# Tuning a nanobody against a Catellatospora bacteriocin

The target is a bacteriocin of the lactococcin 972 family from Catellatospora, and the sequence shown may be just one domain of it.

Target sequence: MEKKSFFARAGLALLAGGILAAGSVSAASAAGEYRTWPNGGGYVAVSGYGSQVNGNGQWRPYDTGSGPRSYLDANVWYTNADDHKKYAHFWTQFNTYGAWNSYDDAETGHSSTTSASWLYANTGLNLTASNQFRAEARVCLDVPYRTDPCSGWAYSASSYWS

The binder is a nanobody of 119 residues.

Starting sequence: QVKLQESGGGLVQPGESLTLSCAVSVRDIYINAMGWYRQAPGKQREMVASITSLGTTVYLDSVKGRFTVSRDNTKNTVKLQMNSLKPEDTAIYYCNAYTFEFEKSSNYWGQGTQVTVSS

Structure prediction before any mutation:
Amino acid sequence: MEKKSFFARAGLALLAGGILAAGSVSAASAAGEYRTWPNGGGYVAVSGYGSQVNGNGQWRPYDTGSGPRSYLDANVWYTNADDHKKYAHFWTQFNTYGAWNSYDDAETGHSSTTSASWLYANTGLNLTASNQFRAEARVCLDVPYRTDPCSGWAYSASSYWS
Amino acid sequence: QVKLQESGGGLVQPGESLTLSCAVSVRDIYINAMGWYRQAPGKQREMVASITSLGTTVYLDSVKGRFTVSRDNTKNTVKLQMNSLKPEDTAIYYCNAYTFEFEKSSNYWGQGTQVTVSS
Repeated sequence: MEKKSFFARAGLALLAGGILAAGSVSAASAAGEYRTWPNGGGYVAVSGYGSQVNGNGQWRPYDTGSGPRSYLDANVWYTNADDHKKYAHFWTQFNTYGAWNSYDDAETGHSSTTSASWLYANTGLNLTASNQFRAEARVCLDVPYRTDPCSGWAYSASSYWS
Repeated sequence: QVKLQESGGGLVQPGESLTLSCAVSVRDIYINAMGWYRQAPGKQREMVASITSLGTTVYLDSVKGRFTVSRDNTKNTVKLQMNSLKPEDTAIYYCNAYTFEFEKSSNYWGQGTQVTVSS
């Protein structure tokens, strides 16, 4: 179980790597530590239409000053590139009394074969119901006019909001 | 302003090693991930190795076991140790940095460094 002590003690201050970064954004928004997705490492993958995309990344609950939200940084890369774009899709889940519930979802932007692999999305965070959260995320191929092939879902490590 | 500068490319024989290095010039910006991409003539750019601020790494399958990515968060540098080089590794190698600030994600690229493995 990860330490949440830095933000609990300071009420403000955690950054990736466990130290307040210089800069107003890091100070104002240092709630929740980054958590690895998939939990335990590795990556998720899907193949279709002559292509394969893979995904891993990091996730955290976070408040930029406009209220708390759930943020995914997804690394989505090809093993066999083709003409289809790639993206990630995730849900924020919250825990009440030991049970996990889905709250809100988002997709990253859809990225071409010549684009960077890192993509970003954010969505809602149900602080009224819980202070314990995680992401459930997958990667997909964007296939126009067809159902998109997607990987299985994988959870991030969980995080507390304090 | 984020600037990236690669170094360490060159011409080598099969089986030799190279170390690529990338210095990232940035002030007061948290770098969420860094990595290396490559593009051979007539091919699409592909991710070779990636490393997050937490130290989580992923590698292109064809380089796994031969290449090692590392980063120094104090100096904002990322390195790629390339061992057992093959002609198929010939490409321009690009450094990448991924950042998130003020609700905005950005990817920054270097200008590239050529790696040529003679056949």

The site lies on strands and adjoining loops that present the target's Tyr34, Tyr71, Asp73, Trp77, Trp118 and Tyr120. The nanobody reaches it with its framework and its three binding loops, CDR1 to CDR3. Numbering runs sequentially along each chain and follows no antibody scheme.

All structures and binding effects here are computed, and none is measured. Each mutant is made from, and compared with, the best design so far. Substitutions are always in the binder.

## CDR3 and the neighbouring loops

Problem: In the binder's CDR3, Phe102 has no lasting contact, while Glu103 packs against and hydrogen-bonds to the target's Thr64 and Tyr71. Is F102Y/E103V worth synthesizing for tighter binding?

Solution: No, it is predicted to bind worse. The new tyrosine rests on the target's Thr64, but the valine only grazes Thr64 and Tyr120. Valine has no polar side chain to keep glutamate's hydrogen bonds, a plausible source of the loss.

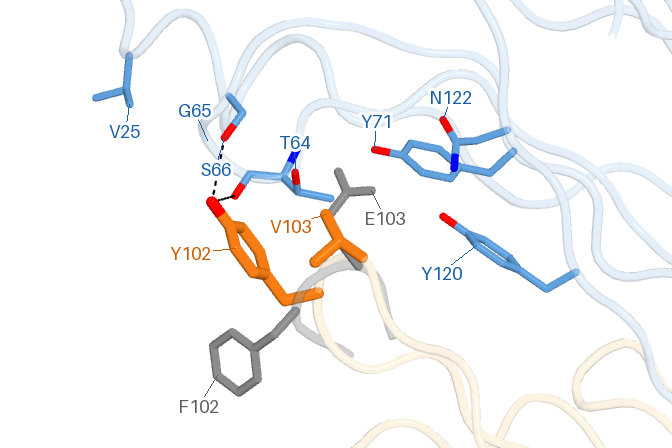
E103V and F102Y near the target's Thr64, Tyr71 and Tyr120, with old side chains gray, new ones orange and target residues blue. Only one of the repeated predictions is pictured each time, with dashes for its possible hydrogen bonds; a bond that most other predictions lack is treated as absent in the text.

Problem: The binder's Ala33 (CDR1) sits against the target's Trp118, and its Phe100 (CDR3) against Tyr71 and Tyr120. What is the net effect of A33F/F100Y?

Solution: A large predicted loss, with no reliable placement on the target. A ring may not fit where alanine's methyl group sits, or the added hydroxyl may disturb the aromatic packing.

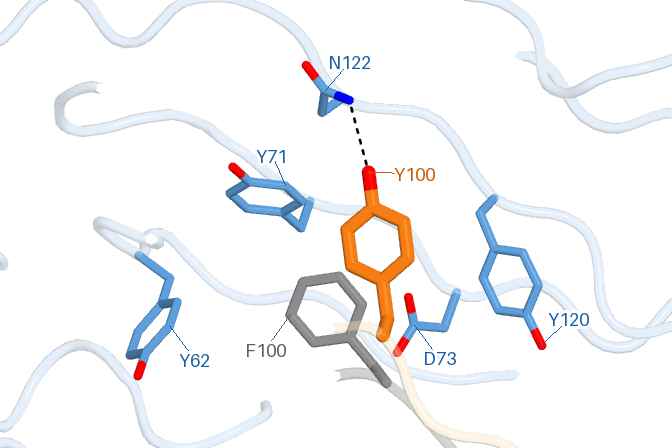
F100Y beside the target's Tyr71, Asp73 and Tyr120.

Problem: The binder's Val58 (CDR2) packs against the target's Asn56 and Trp77, and its Glu103 bonds to Thr64 and Tyr71. Is V58L/E103I a stronger binder?

Solution: No, it is predicted to be far weaker, and its bound position is uncertain. Isoleucine cannot replace glutamate's hydrogen bonds, and leucine's longer shape may add to the cost.

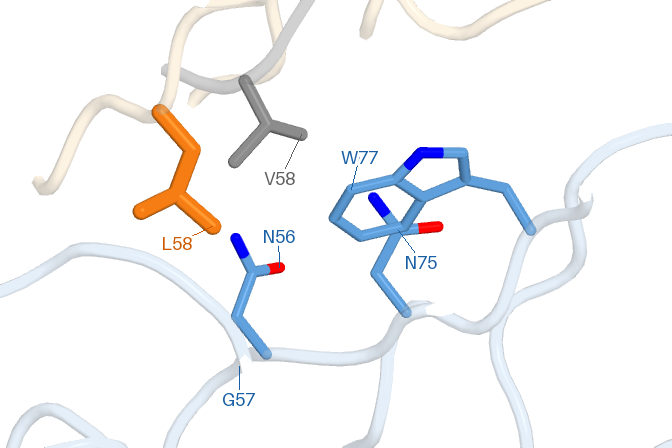
V58L beside the target's Asn56, Asn75 and Trp77.

Problem: In CDR3, the binder's Phe102 has no steady partner and its Asn107 touches the target's Ala116. What is the likely effect of F102Y/N107S?

Solution: Likely a large loss in binding, with no convincing complex. The shorter serine might give up the contact with Ala116, but that hardly explains so large a drop.

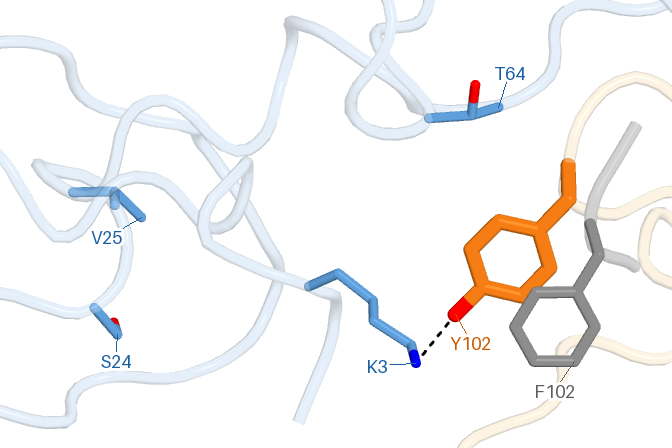
F102Y with the target's Ser24, Val25 and Thr64.

## Around the target's Asp73, Trp118 and Tyr120

Problem: The binder's Tyr98 (CDR3) hydrogen-bonds to the target's Asp73 and packs against both Asp73 and Trp118. Its Ser105, in the same loop, lies against Tyr120. Does Y98R/S105T bind more tightly or more loosely?

Solution: Much more loosely, by prediction, and the binder finds no settled position. Arginine could in principle pair with aspartate, but its flexible chain may be a poor substitute for a flat ring against tryptophan.

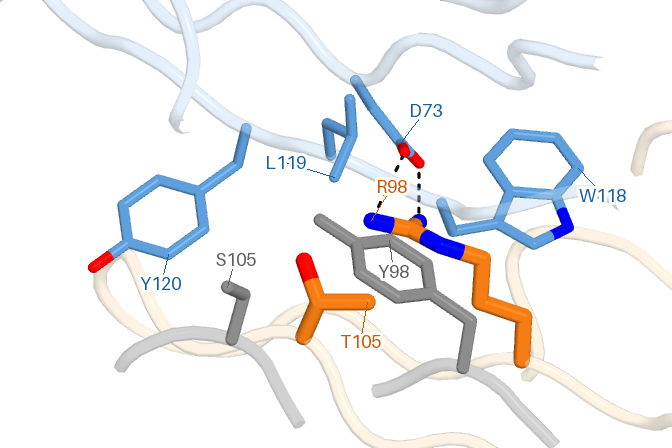
Y98R and S105T near the target's Asp73, Trp118 and Tyr120.

Problem: The binder's Ser105 and Asn107 touch the target's Tyr120 and Ala116, respectively. Is S105E/N107D worth making?

Solution: No, it probably binds far worse, and the model cannot place it with confidence. Both substitutions add negative charge, which may be costly where neither neighbour offers a positive partner.

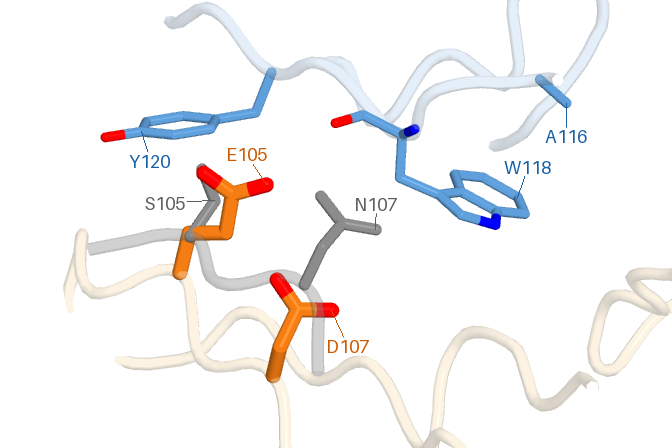
S105E and N107D near the target's Ala116, Trp118 and Tyr120.

Problem: The binder's Asp28 (CDR1) makes no stable contact, whereas its Tyr98 links the target's Asp73 and Trp118. What is the net effect of D28A/Y98S?

Solution: A large net loss in predicted binding, without a dependable pose. Serine keeps a hydroxyl, but is probably too short to reach Asp73 and has no ring to lay against Trp118.

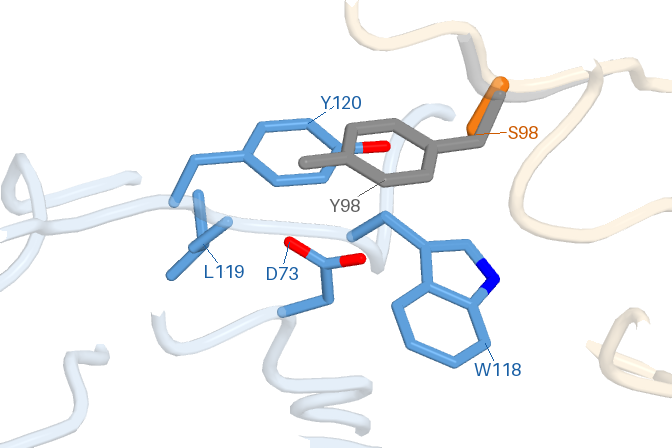
Y98S beside the target's Asp73, Trp118 and Tyr120.

Problem: The binder's Ser50 (CDR2) brushes the target's Asn75 and Trp118, and its Glu103 bonds to Thr64 and Tyr71. Is S50R/E103V a stronger binder?

Solution: No, it is expected to be much weaker, and no clear binding mode emerges. E103V accompanies a milder loss when paired with F102Y, so the bulky arginine may be adding a clash here.

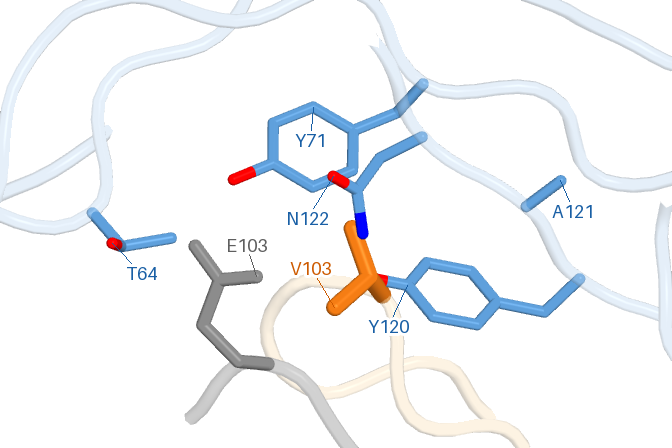
E103V, laid onto the earlier design's pose, near the target's Thr64, Tyr71 and Tyr120.

Problem: The binder's Tyr98 contacts the target's Asp73 and Trp118, and its Ser105 contacts Tyr120. What is the likely effect of Y98M/S105R?

Solution: Likely a large loss, with the docking left uncertain. Methionine is hydrophobic but cannot reproduce the hydroxyl's bond to Asp73, and arginine may crowd Tyr120.

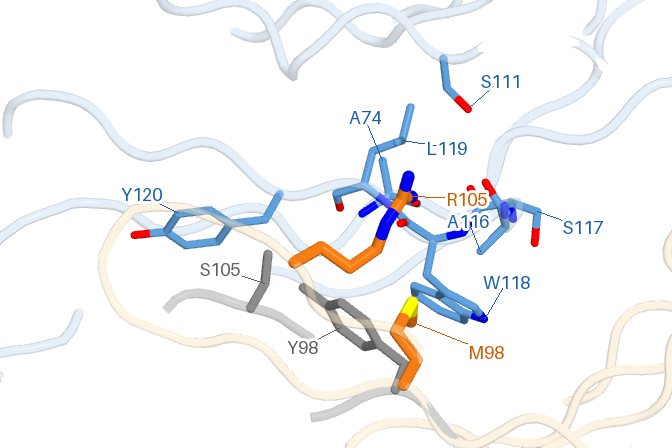
Y98M and S105R, laid onto the earlier design's pose, near the target's Ser117, Trp118 and Tyr120.

Problem: The binder's Tyr98 engages the target's Asp73 and Trp118, while its Phe102 holds no regular contact. Does Y98S/F102Q bind more tightly or more loosely?

Solution: Far more loosely in the prediction, which yields no trustworthy pose. Y98S now fares badly with two different partners, which points toward the missing tyrosine without isolating it.

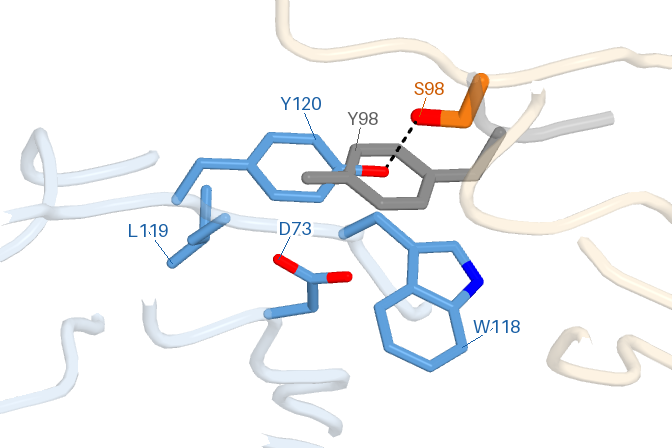
Y98S with the target's Asp73, Trp118, Leu119 and Tyr120.

Problem: The binder's Tyr98 hydrogen-bonds to the target's Asp73, and its Glu103 to Thr64 and Tyr71. Would Y98M/E103Y be worth synthesizing?

Solution: No, binding is predicted to be far worse, and the complex is poorly defined. Both polar anchors change at once, and a tyrosine at 103 probably cannot mimic a carboxylate's shape and bonding.

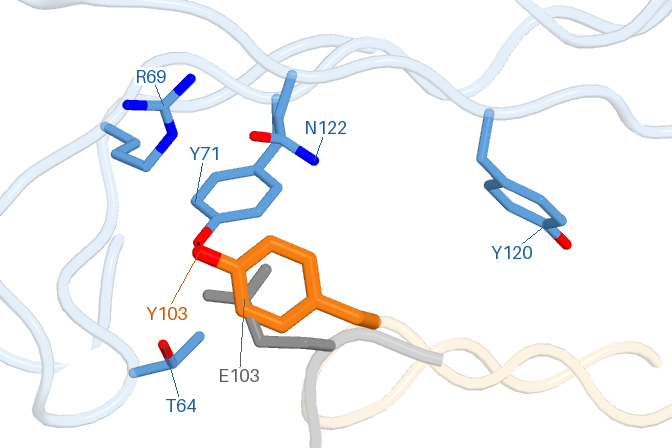
E103Y beside the target's Thr64, Arg69, Tyr71 and Tyr120.

## CDR2 together with CDR3

Problem: The binder's Leu54 (CDR2) rests on the target's Tyr34, and its Glu103 bonds to Thr64 and Tyr71. What is the net effect of L54G/E103V?

Solution: A large computed loss, with no well-defined fit to the target. Glycine leaves no side chain to cover Tyr34, which may compound the loss of glutamate's bonds.

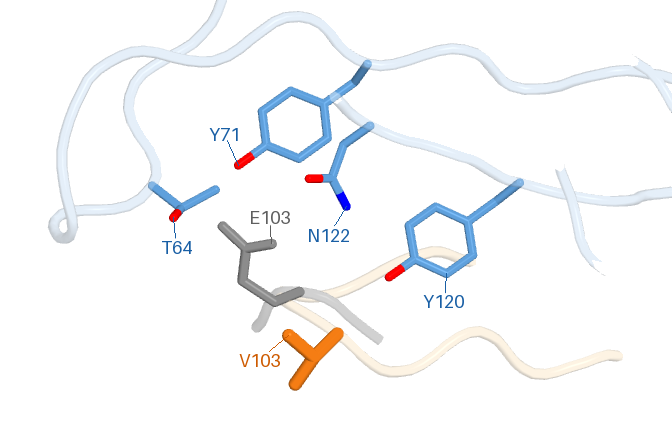
E103V with the target's Thr64, Tyr71, Tyr120 and Asn122.

Problem: The binder's Thr56 (CDR2) only skims the target's Thr36 and Asn56, and its Lys104 (CDR3) has no steady contact. Is T56N/K104T a stronger binder?

Solution: Yes, it is predicted to be stronger, and it becomes the best design so far. The new asparagine packs against and hydrogen-bonds to the target's Thr36, while the threonine at 104 stays unengaged. The amide's longer reach is a likely reason, though the two substitutions are not tested apart.

Elsewhere, the binder's Gln44 gains a bond to the target's Thr114, and its Phe100 gains packing on Asp73. Its Asn32 loses a bond to Asp73, and its Thr52 leaves Trp118.

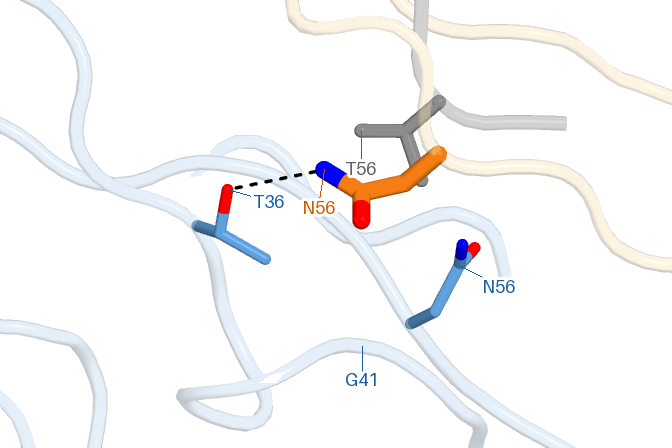
T56N beside the target's Thr36, Gly41 and Asn56.

## CDR1 and the wider interface

Problem: The design now carries T56N/K104T. Its Tyr30 (CDR1) packs against the target's Tyr34, and its Glu103 still bonds to Thr64 and Tyr71. What is the likely effect of Y30W/E103S?

Solution: Likely a large loss in binding. The tryptophan finds no steady contact, perhaps because it is too bulky. The serine keeps a bond to the target's Thr64 but seems too short to reach Tyr71. The binder's Thr52 returns to Trp118, but its framework residues Gln44 and Arg45 lose their hold on the target's Thr114.

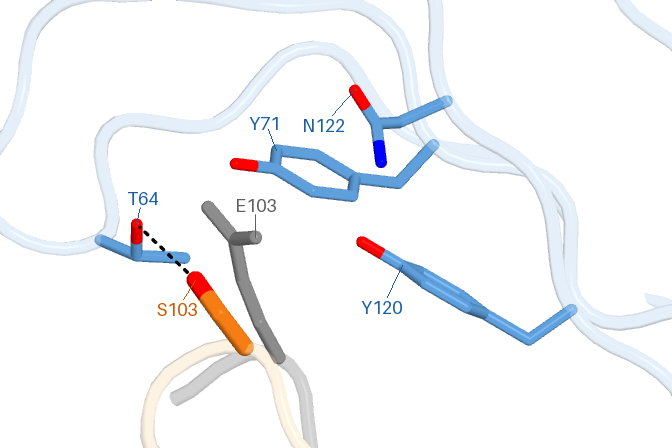
E103S beside the target's Thr64, Tyr71 and Tyr120.

Problem: The binder's Ser50 lightly touches the target's Asn75 and Trp118, and its Glu103 bonds to Thr64 and Tyr71. Does S50G/E103F bind more tightly or more loosely?

Solution: Much more loosely, according to the model, which cannot settle on a pose. A phenyl ring cannot make the carboxylate's hydrogen bonds, and glycine may also loosen CDR2.

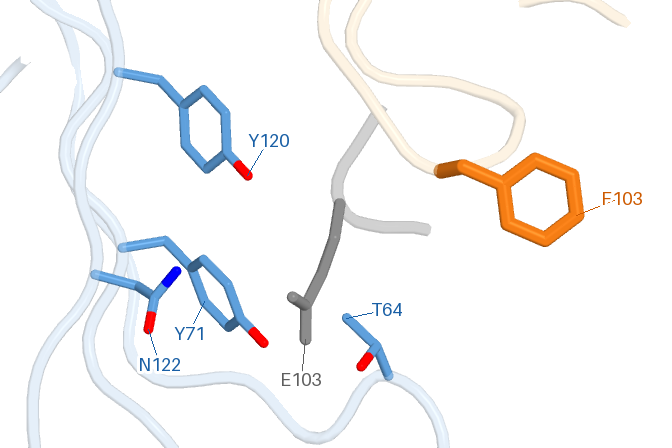
E103F, laid onto the earlier design's pose, near the target's Thr64, Tyr71 and Tyr120.

Problem: The binder's Tyr30 lies against the target's Tyr34, and its Ser105 now only grazes Tyr120. Is Y30F/S105G worth making for tighter binding?

Solution: Yes, it is predicted to bind better, and it becomes the best design so far. The phenylalanine keeps the contact with the target's Tyr34 and adds one with Ala16, while the glycine still only grazes Tyr120. The binder's Asn32 loses packing on Tyr34, and its Gln44 loses the bond to Thr114. A ring without a hydroxyl may suit the nonpolar Ala16, though glycine's flexibility could also contribute.

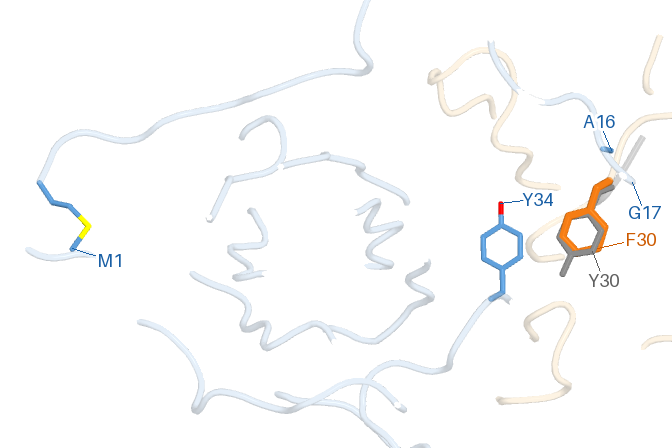
Y30F beside the target's Ala16, Gly17 and Tyr34.

Problem: With Y30F/S105G also in place, the binder's Asp28 and Ile29 (CDR1) just brush the target's Ala16. What is the net effect of D28F/I29Y?

Solution: Essentially no net effect is predicted, so the pair is not kept. Neither ring makes a lasting contact, suggesting that these positions lie outside the useful interface.

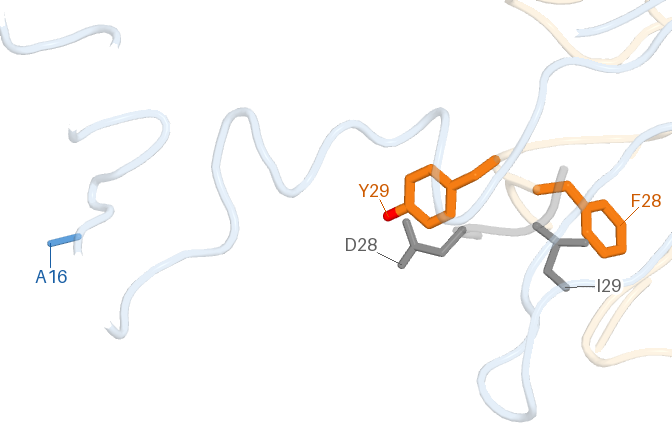
I29Y and D28F near the target's Ala16.

## What this target wants

The best design overall carries Y30F/T56N/K104T/S105G. It is predicted to bind far better than the starting nanobody, with a confidently modelled interface.

Final sequence: QVKLQESGGGLVQPGESLTLSCAVSVRDIFINAMGWYRQAPGKQREMVASITSLGNTVYLDSVKGRFTVSRDNTKNTVKLQMNSLKPEDTAIYYCNAYTFEFETGSNYWGQGTQVTVSS

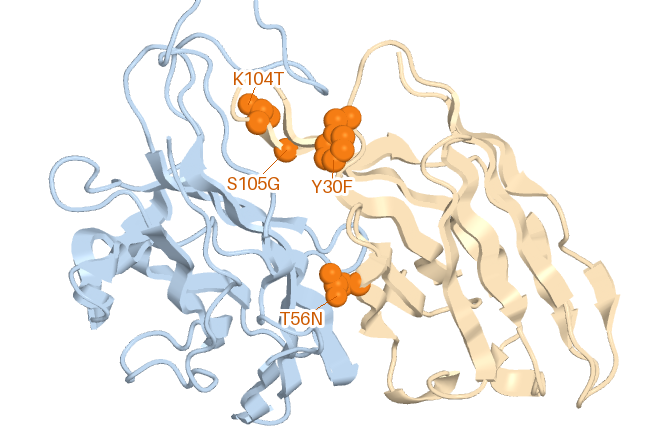
The whole final complex, with the target pale blue, the binder pale orange and side chains that differ from the start as orange spheres.

The predictions favor keeping three CDR3 side chains. The binder's Tyr98 offers a hydroxyl to the target's Asp73 and a ring to Trp118, and its Phe100 packs against Tyr71, Asp73 and Tyr120. Its Glu103 bonds to the target's Thr64 and Tyr71, and in the final model to the backbone of Arg9. Every mutant replacing one of these ranks lower, although each also carries a second substitution.

Around that core, the models favor phenylalanine at binder position 30, against the target's Ala16 and Tyr34, and asparagine at 56, bonded to Thr36. The binder's small Ala33 sits on the target's Trp118, its hydrophobic Leu54 on Tyr34, and its Met47 and Val58 on Trp77. Its framework residues Tyr37, Gln44, Arg45 and Trp109 hold the target's stretch from Thr114 to Ser117.

The predictions argue against trading Tyr98 or Glu103 for hydrophobic bulk or shorter side chains. More tentatively, they disfavor large residues at binder positions 33 and 50, tryptophan at 30, and charge at 105 or 107, while rings at 28 and 29 bring no expected benefit.